Designing an antibody Fv against an ArsR family regulator

The surface this antibody covers is mostly helical, with glutamates, lysines and arginines set around a few hydrophobic loop residues. It belongs to a bacterial ArsR family transcriptional regulator.

Target: MNQLINLFKAFSDLNRLRVLAALSQHEELCACQITELLAITPASVSRHMNILISAHLVESRKEGRWVYYRLNRQNKQVNELVNWVMREFENDPAATETKERMAEILQYTPESLCQKQRQTSCSHKK

Starting Fv: VH: QVQLQQPGAELVKPGASVKLSCKASGYTFIRSLMNWVKQRPGQGLEWIGNVLPFSGVSNYNEKFKNKATLTVDTSSSTAYMQLSSLTSDDSAFYYCVRRGVESLDYWGQGTLVTVSA VL: EIVMTQAAPSVPVTPGESVSISCRSSKSLLNSEGNNLLNWFLQRPGQSPQLLIYRASNRFSGVPDRFSGSGSETAFTLRTSRVEAEDVGVYYCMQLREPPYTFGSGTKLELK

This is the structural model for those sequences.
């Protein structure tokens, strides 16, 4: 019961919907790319990512100093719910904005983003 | 209503630098890329580069990498382009342009930079 | 970099005529979602460029429906039906597929 409540609470934020949409379209993203997408403080990004991870919607992995995030696809029924939520979100102008911002962000190297953002997880490379 | 306000003209001497401003209003400044475009009088258009307003990260056309520096001031919703080591080839209109839906959707009126001795 | 070619430097027209302006790219402008990342602009005399068409065929807000865009991949056409005096100016295509973003050389529409 608490897991189900946490799952729906995780969907109930526009910035977290933006993250889920971006990870639905781009298999993995690093923290500085997400920070640029949301245009909020790194602390606020970390809080959102922790909420998504605690709800089992997102997982992280480390490769050297890099931290990457991706959708957690382990639970088939949660995946179906995520897919439905993303289809409904695509009708919102924020979904179109998210897609276009990600296309622009991906043209910058993670190193350049991390350097300008100062102290993101992408700055911890090996 | 999206507006990009630029000063109309700048007269500068060869070898000097100039910093052009673009004050944005009517939208959330930090969520849209700002682009800069050059147009010599009576000629075509050249993309100079863009800047991500939140972080200040810039991407440049290689032709302008050593000529232009793009910055932002988020507190005033203003984008800047500094042009250095000016020559007569730098005499042109310079536009700021917002990135929209797979588009350069709103243009400033442009600043005419005239480089003369 | 992607080269954008507008073969006709000018097109004389009579008010009320239909006119087409061509643009070609040296590389496909299709993205992974099947959208052609091409813009069309009009620059009227003494003014900055204004967006007419994005994604090759989508009219921007406030653009009259006499303007339409077509084409895909490397060949694109802007058409304006029943040309009006306010349509005089230079028409530019531009690609947003990859940096450096590049413009065609322009096609001037002149009333005859």
């Amino acid at each position: 019961m608490n897991q189900l409540i946490n799952l729906f609470k995780a969907f109930s934020d526009l910035n977290r919907l933006r993250v889920l949409a971006a990870l639905s379209q781009h298999e993995e993203l690093c923290a500085c790319q997400i920070t640029e997408l949301l245009a909020i403080t790194p602390a606020s990004v970390s809080r959102h990512m922790n909420i998504l991870i605690s709800a089992h919607l997102v997982e992280s992995r480390k490769e050297g100093r890099w931290v990457y995030y991706r959708l957690n696809r382990q639970n088939k029924q949660v995946n179906e719910l995520v897919n439905w939520v993303m289809r409904e979100f695509e009708n919102d102008p924020a979904a179109t904005e998210t897609k276009e911002r990600m296309a622009e962000i991906l043209q910058y190297t993670p190193e350049s983003l991390c350097q300008k953002q100062r102290q993101t997880s992408c700055s911890h490379k090996k | 209503q999206v507006q990009l306000q630029q000063p109309g003209a700048e007269l500068v001497k060869p070898g000097a630098s100039v910093k052009l401003s673009c004050k944005a209003s009517g939208y959330t400044f930090i969520r849209s890329l700002m682009n800069w475009v050059k147009q010599r009088p009576g000629q075509g258009l050249e993309w100079i580069g863009n800047v991500l307003p939140f972080s200040g990260v810039s991407n440049y056309n290689e032709k302008f990498k050593n000529k232009a520096t793009l910055t932002v001031d988020t507190s005033s919703s203003t984008a800047y382009m500094q042009l250095s080591s000016l020559t007569s080839d730098d005499s042109a209109f310079y536009y700021c342009v917002r990135r929209g839906v797979e588009s350069l959707d709103y243009w400033g009126q442009g600043t005419l930079v005239t480089v003369s001795a | 970099e992607i080269v954008m070619t507008q073969a006709a430097p000018s097109v004389p027209v009579t008010p009320g005529e239909s006119v087409s302006i061509s643009c070609r790219s040296s590389k496909s402008l299709l993205n992974s979602e099947g959208n052609n990342l091409l813009n069309w602009f009009l620059q009227r005399p003494g003014q900055s460029p204004q967006l007419l068409i994005y994604r090759a065929s989508n009219r921007f807000s406030g653009v009259p429906d006499r303007f339409s865009g077509s084409g895909s991949e490397t060949a694109f056409t802007l058409r304006t039906s029943r040309v009006e005096a306010e349509d005089v100016g230079v028409y530019y295509c531009m690609q947003l597929r990859e940096p450096p973003y590049t413009f065609g050389s322009g096609t001037k529409l002149e009333l005859k």

Binder residues are marked HC (heavy chain) or LC (light chain), and unmarked residues are the target's. Numbering is sequential along each chain. All structures and outcomes here are computed, and none is measured. Each variant is built on and compared with the current lead, initially the starting Fv.

1. Problem: Is HC V57P predicted to enhance affinity, harm it or be neutral? Solution: Strongly detrimental. HC Val57, in CDR-H2, packs against Tyr108, Leu113 and Lys116, whereas the proline variant has no reliable pose. Proline's ring restricts the backbone and may distort the loop at this hydrophobic patch.

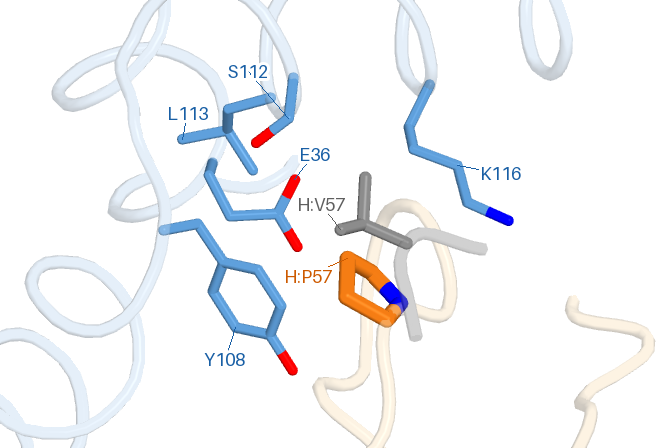
HC V57P beside Tyr108, Leu113 and Lys116, with the old side chain gray, the new one orange and target residues blue. In every panel, a dashed line is a polar contact in that particular model; only those that persist from model to model count as bonds in the text.

2. Problem: Are HC R31Q and V101H with LC P99S and Y101K a gain, a loss or neutral for predicted binding? Solution: A large loss. In the current lead, HC Arg31 forms a salt bridge with Glu97, HC Val101 grazes Thr96 and Glu100, LC Pro99 rests on Gln107, and LC Tyr101 hydrogen-bonds to Glu104 and Gln107. The variant cannot be placed with confidence, and this comparison singles out no substitution.

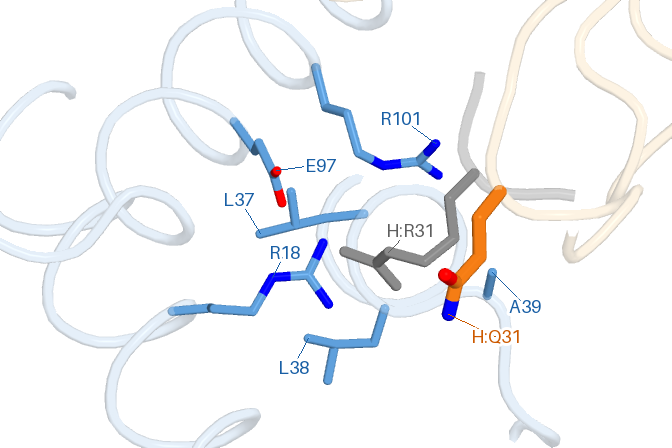
HC R31Q near Arg18, Leu38, Glu97 and Arg101.

3. Problem: Do HC N50F, L52P, F54Q and R99Y strengthen, weaken or preserve binding? Solution: They weaken it greatly, by this estimate. HC Asn50 and Leu52 normally engage Tyr108, HC Phe54 covers Thr35, Glu36, Ala39 and Ile40, and HC Arg99 pairs with Glu104. No dependable pose emerges, plausibly because the set sacrifices both packing and a charge pair.

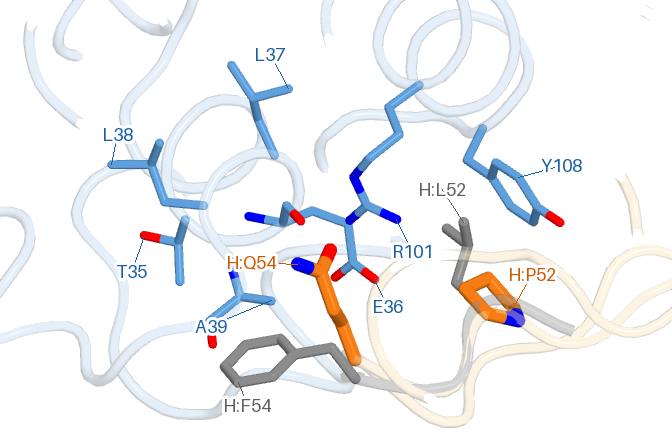
HC F54Q and L52P, overlaid on the earlier design's pose, near Thr35, Glu36, Ala39 and Tyr108.

4. Problem: How would you classify the predicted effect of HC N59D on affinity? Solution: Detrimental. HC Asn59 lies against Tyr108, and with aspartate the pose becomes uncertain. The shapes are similar, so the likely cost is a negative charge beside the aromatic ring.

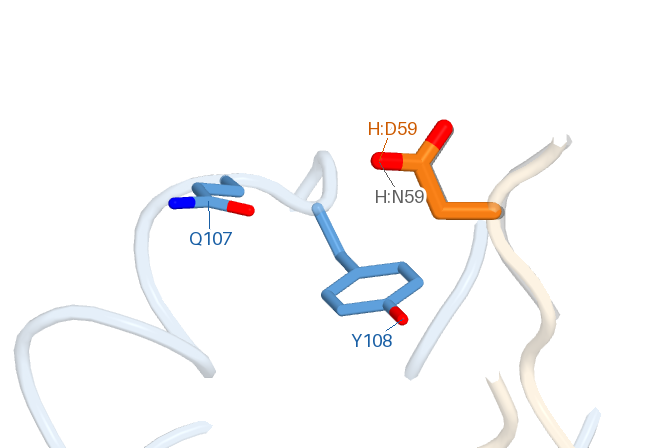
HC N59D beside Gln107 and Tyr108.

5. Problem: Which label fits HC I30T for predicted binding: gain, loss or neutral? Solution: Loss. HC Ile30, in CDR-H1, packs on Ala39, while the threonine variant yields no trustworthy placement. A smaller side chain bearing a hydroxyl probably suits alanine's methyl group less well.

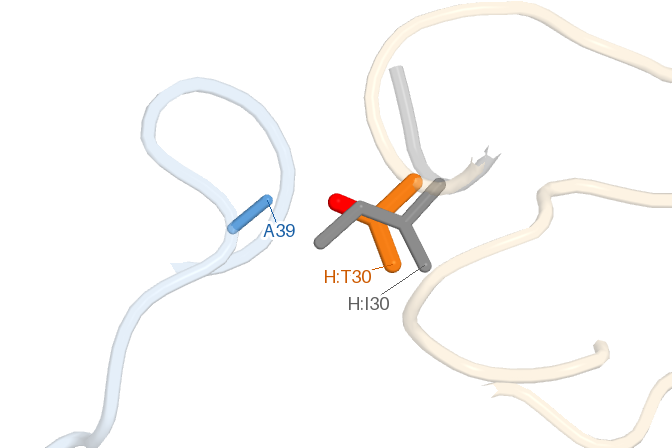
HC I30T beside Ala39.

6. Problem: What is your best estimate of how LC E33D affects binding? Solution: It roughly preserves it, by this estimate. Both acids at this CDR-L1 position pack on Lys99 and form a salt bridge with it, suggesting that the exact length matters little. The current lead keeps its glutamate.

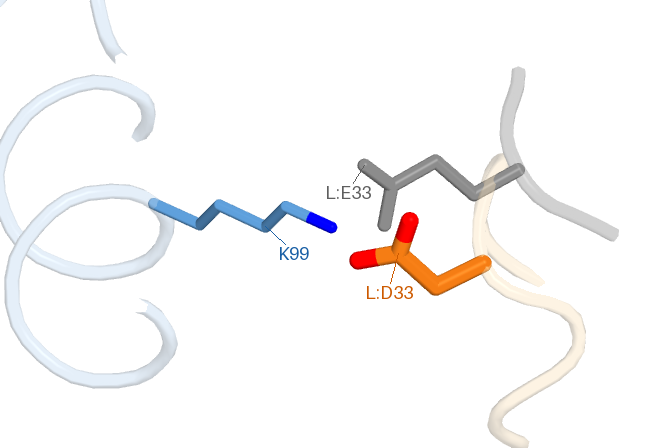
LC E33D beside Lys99.

7. Problem: Are HC N50V and R99S with LC R55K and Y101K enhancing, neutral or detrimental for predicted affinity? Solution: Detrimental. The originals make polar contacts: HC Asn50 with Tyr108, HC Arg99 with Glu104, LC Arg55 with Glu100, and LC Tyr101 with Glu104 and Gln107. The variant's binding mode is unresolved, so their separate contributions remain unknown.

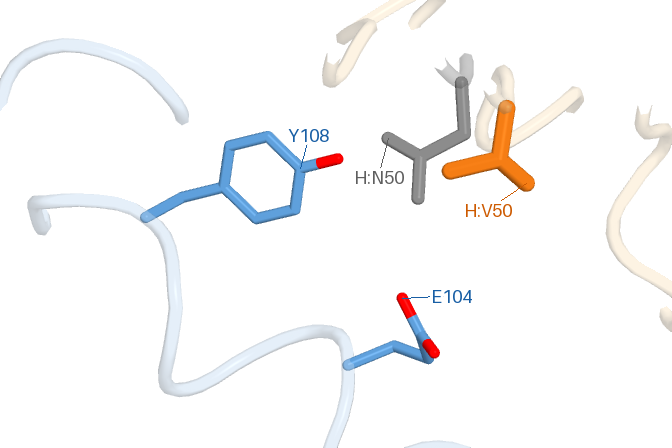
HC N50V near Glu104 and Tyr108.

8. Problem: Is HC R31Q alone a predicted gain, a loss or neutral? Solution: A large loss. Besides pairing with Glu97, HC Arg31 hydrogen-bonds to the Leu38 backbone and makes a backbone hydrogen bond with Arg101. Glutamine gives no convincing pose. Arginine's reach and charge apparently outweigh repulsion from nearby Arg18 and Arg101, and this substitution could suffice to explain variant 2.

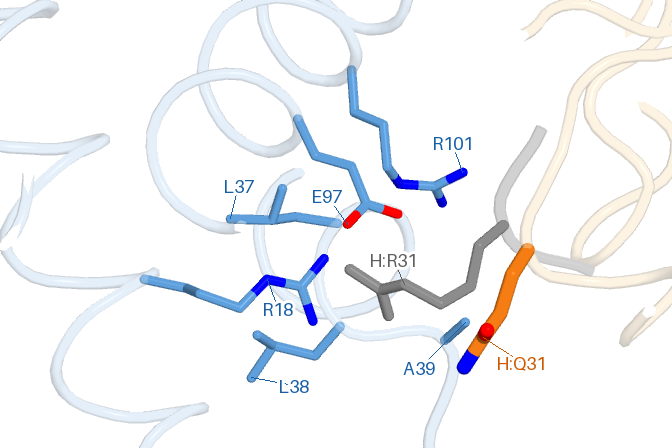
HC R31Q with Arg18, Leu37, Leu38, Glu97 and Arg101.

9. Problem: Would you expect HC E102H to strengthen, weaken or preserve binding? Solution: It strengthens it, by this estimate. HC Glu102, in CDR-H3, packs on Glu100 and makes a backbone hydrogen bond there, but brings two negative charges together. Histidine only brushes Thr96, so the benefit probably comes from relieving repulsion. This variant becomes the current lead.

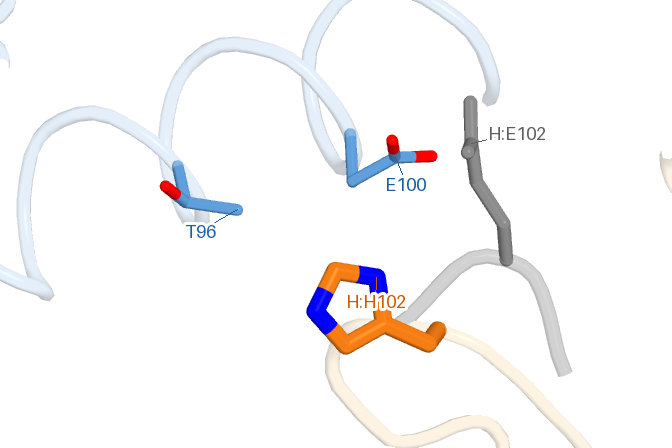
HC E102H near Thr96 and Glu100.

10. Problem: Is HC N59T enhancing, neutral or detrimental for modelled affinity? Solution: Detrimental. Threonine keeps asparagine's packing on Tyr108 and adds a hydrogen bond to it. However, HC Ser55 loses its backbone hydrogen bond with Glu36, and HC Val57 loses a contact it has in the current lead with Ser112. In this setting, the local gain seems to unsettle the rest of CDR-H2.

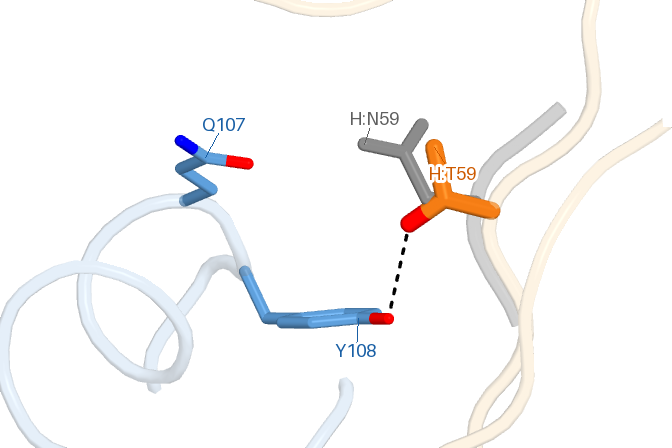
HC N59T beside Gln107 and Tyr108.

11. Problem: Should HC R99K be labelled a gain, a loss or neutral for predicted binding? Solution: Gain. In the current lead, HC Arg99 bridges to Glu100 and Glu104 and packs on the latter. Lysine keeps only the Glu104 salt bridge, while HC Val101 now packs on Glu100. The slimmer cation may let CDR-H3 settle more comfortably. The substitution is carried forward.

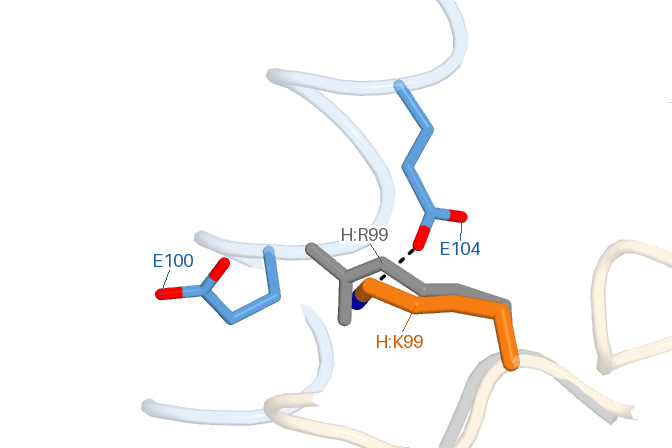
HC R99K near Glu100 and Glu104.

12. Problem: Do HC I30V, N50S, V57I and N59T strengthen, weaken or preserve binding? Solution: They strengthen it, by this estimate, and all join the current lead. HC Val30 retains Ala39, and HC Ile57 retains Tyr108, Ser112, Leu113 and Lys116. HC Ser50 gives up the hydrogen bond to Tyr108, while HC Thr59 trades packing for hydrogen bonding to it. Elsewhere, HC Arg31 reaches the Leu37 backbone, HC Leu52 meets Ile105, and HC Val101 meets Glu97. Since HC N59T alone scores as a predicted loss, its value may depend on its neighbors, but no single substitution can take the credit.

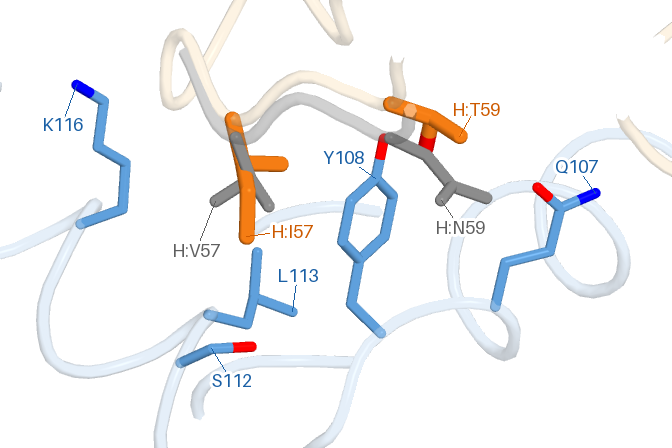
HC V57I and N59T near Tyr108, Ser112, Leu113 and Lys116.

13. Problem: How would you classify HC V30T, R31E, S50N and I57V for predicted affinity? Solution: Strongly detrimental. HC Glu31 only skims Arg101, losing arginine's bonds to Leu37, Leu38 and Glu97. HC Thr30 swaps Ala39 packing for a backbone hydrogen bond with Arg101. HC Asn50 regains its bond to Tyr108, but HC Val57 loses Ser112 and HC Leu52 loses Ile105. Given variant 8, the charge reversal is a likely contributor.

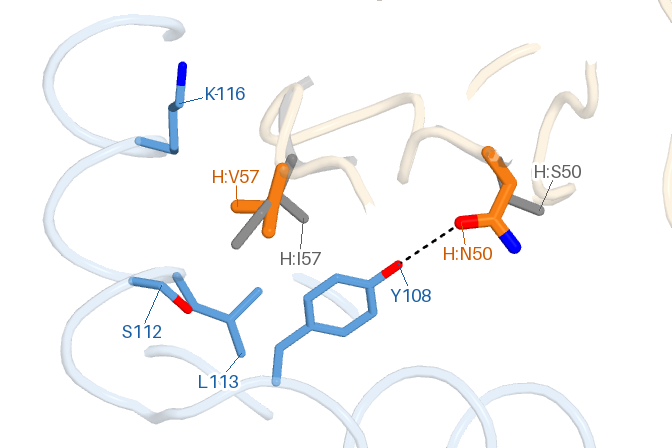
HC I57V and S50N near Tyr108, Ser112, Leu113 and Lys116.

14. Problem: Are HC R31D, F54T, S55H and S58Y a predicted gain, a loss or neutral? Solution: A large loss. They replace the HC Arg31 network, the HC Phe54 ring over Ala39 and Ile40, and HC Ser55, which hydrogen-bonds with Glu36 and Thr120. HC Ser58 has only a glancing contact with Tyr108. The variant has no credible pose, and losing the arginine may be reason enough.

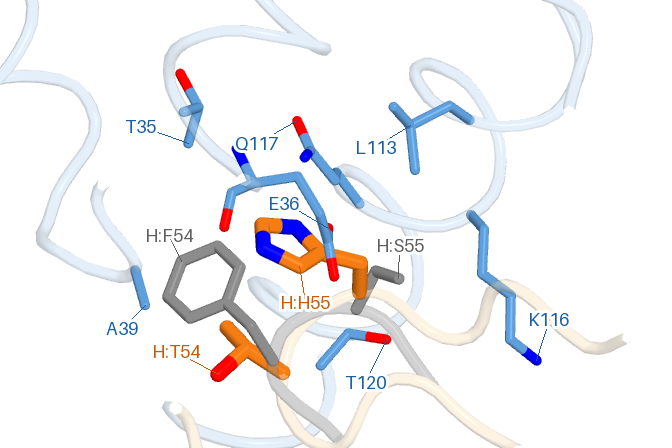
HC S55H and F54T, overlaid on the earlier design's pose, near Thr35, Glu36, Ala39 and Thr120.

15. Problem: What is your estimate for binding with HC V30T, R31Y, I57V and T59N? Solution: Much weaker, by this estimate. HC Tyr31 packs on Ala39 and keeps the backbone bond with Arg101, but loses Leu37, Leu38 and Glu97. HC Thr30 again leaves Ala39 for Arg101, HC Val57 keeps isoleucine's partners, and HC Asn59 returns from hydrogen bonding to packing on Tyr108. Aromatic packing seems a poor replacement for arginine's polar network, though the substitutions are not separated here.

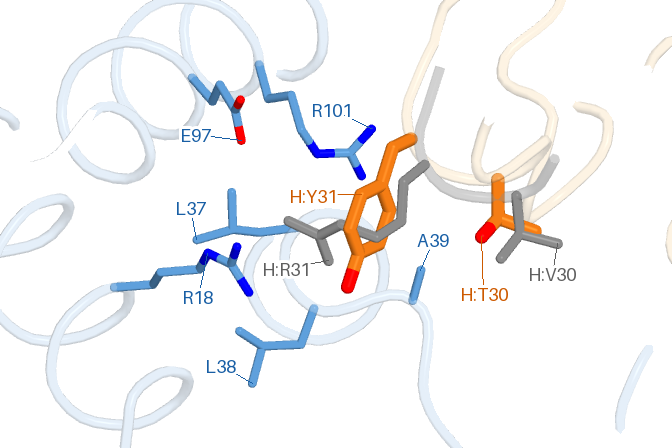
HC R31Y and V30T near Leu37, Leu38, Ala39, Glu97 and Arg101.

The best design is variant 12, carrying HC I30V, N50S, V57I, N59T, R99K and E102H. Its interface is modelled confidently, and it is predicted to bind far better than the starting Fv.

Final Fv: VH: QVQLQQPGAELVKPGASVKLSCKASGYTFVRSLMNWVKQRPGQGLEWIGSVLPFSGISTYNEKFKNKATLTVDTSSSTAYMQLSSLTSDDSAFYYCVRKGVHSLDYWGQGTLVTVSA VL: EIVMTQAAPSVPVTPGESVSISCRSSKSLLNSEGNNLLNWFLQRPGQSPQLLIYRASNRFSGVPDRFSGSGSETAFTLRTSRVEAEDVGVYYCMQLREPPYTFGSGTKLELK

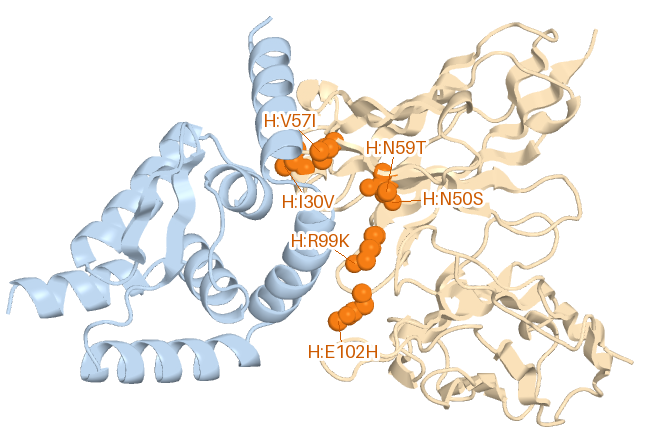
The final complex, with the target pale blue, the binder pale orange and side chains that differ from the start as orange spheres.

What does this target want? The predictions favor arginine at HC 31, reaching Glu97 and the Leu37 and Leu38 backbone, and every variant replacing it fares far worse. They favor branched hydrophobic side chains at HC 30, against Ala39, and HC 57, against Tyr108 and Leu113. HC Leu52, Phe54 and Ser55 line the surface around Glu36, and LC Tyr101 bonds to Gln107, although none is tested alone.

In CDR-H3, the predictions favor lysine at HC 99 facing Glu104 and histidine over glutamate at HC 102 near Glu100. Either acid serves at LC 33, opposite Lys99. They disfavor proline at HC 57, threonine at HC 30 and aspartate at HC 59, and they favor threonine at HC 59 only in combination with the changes at HC 30, 50 and 57.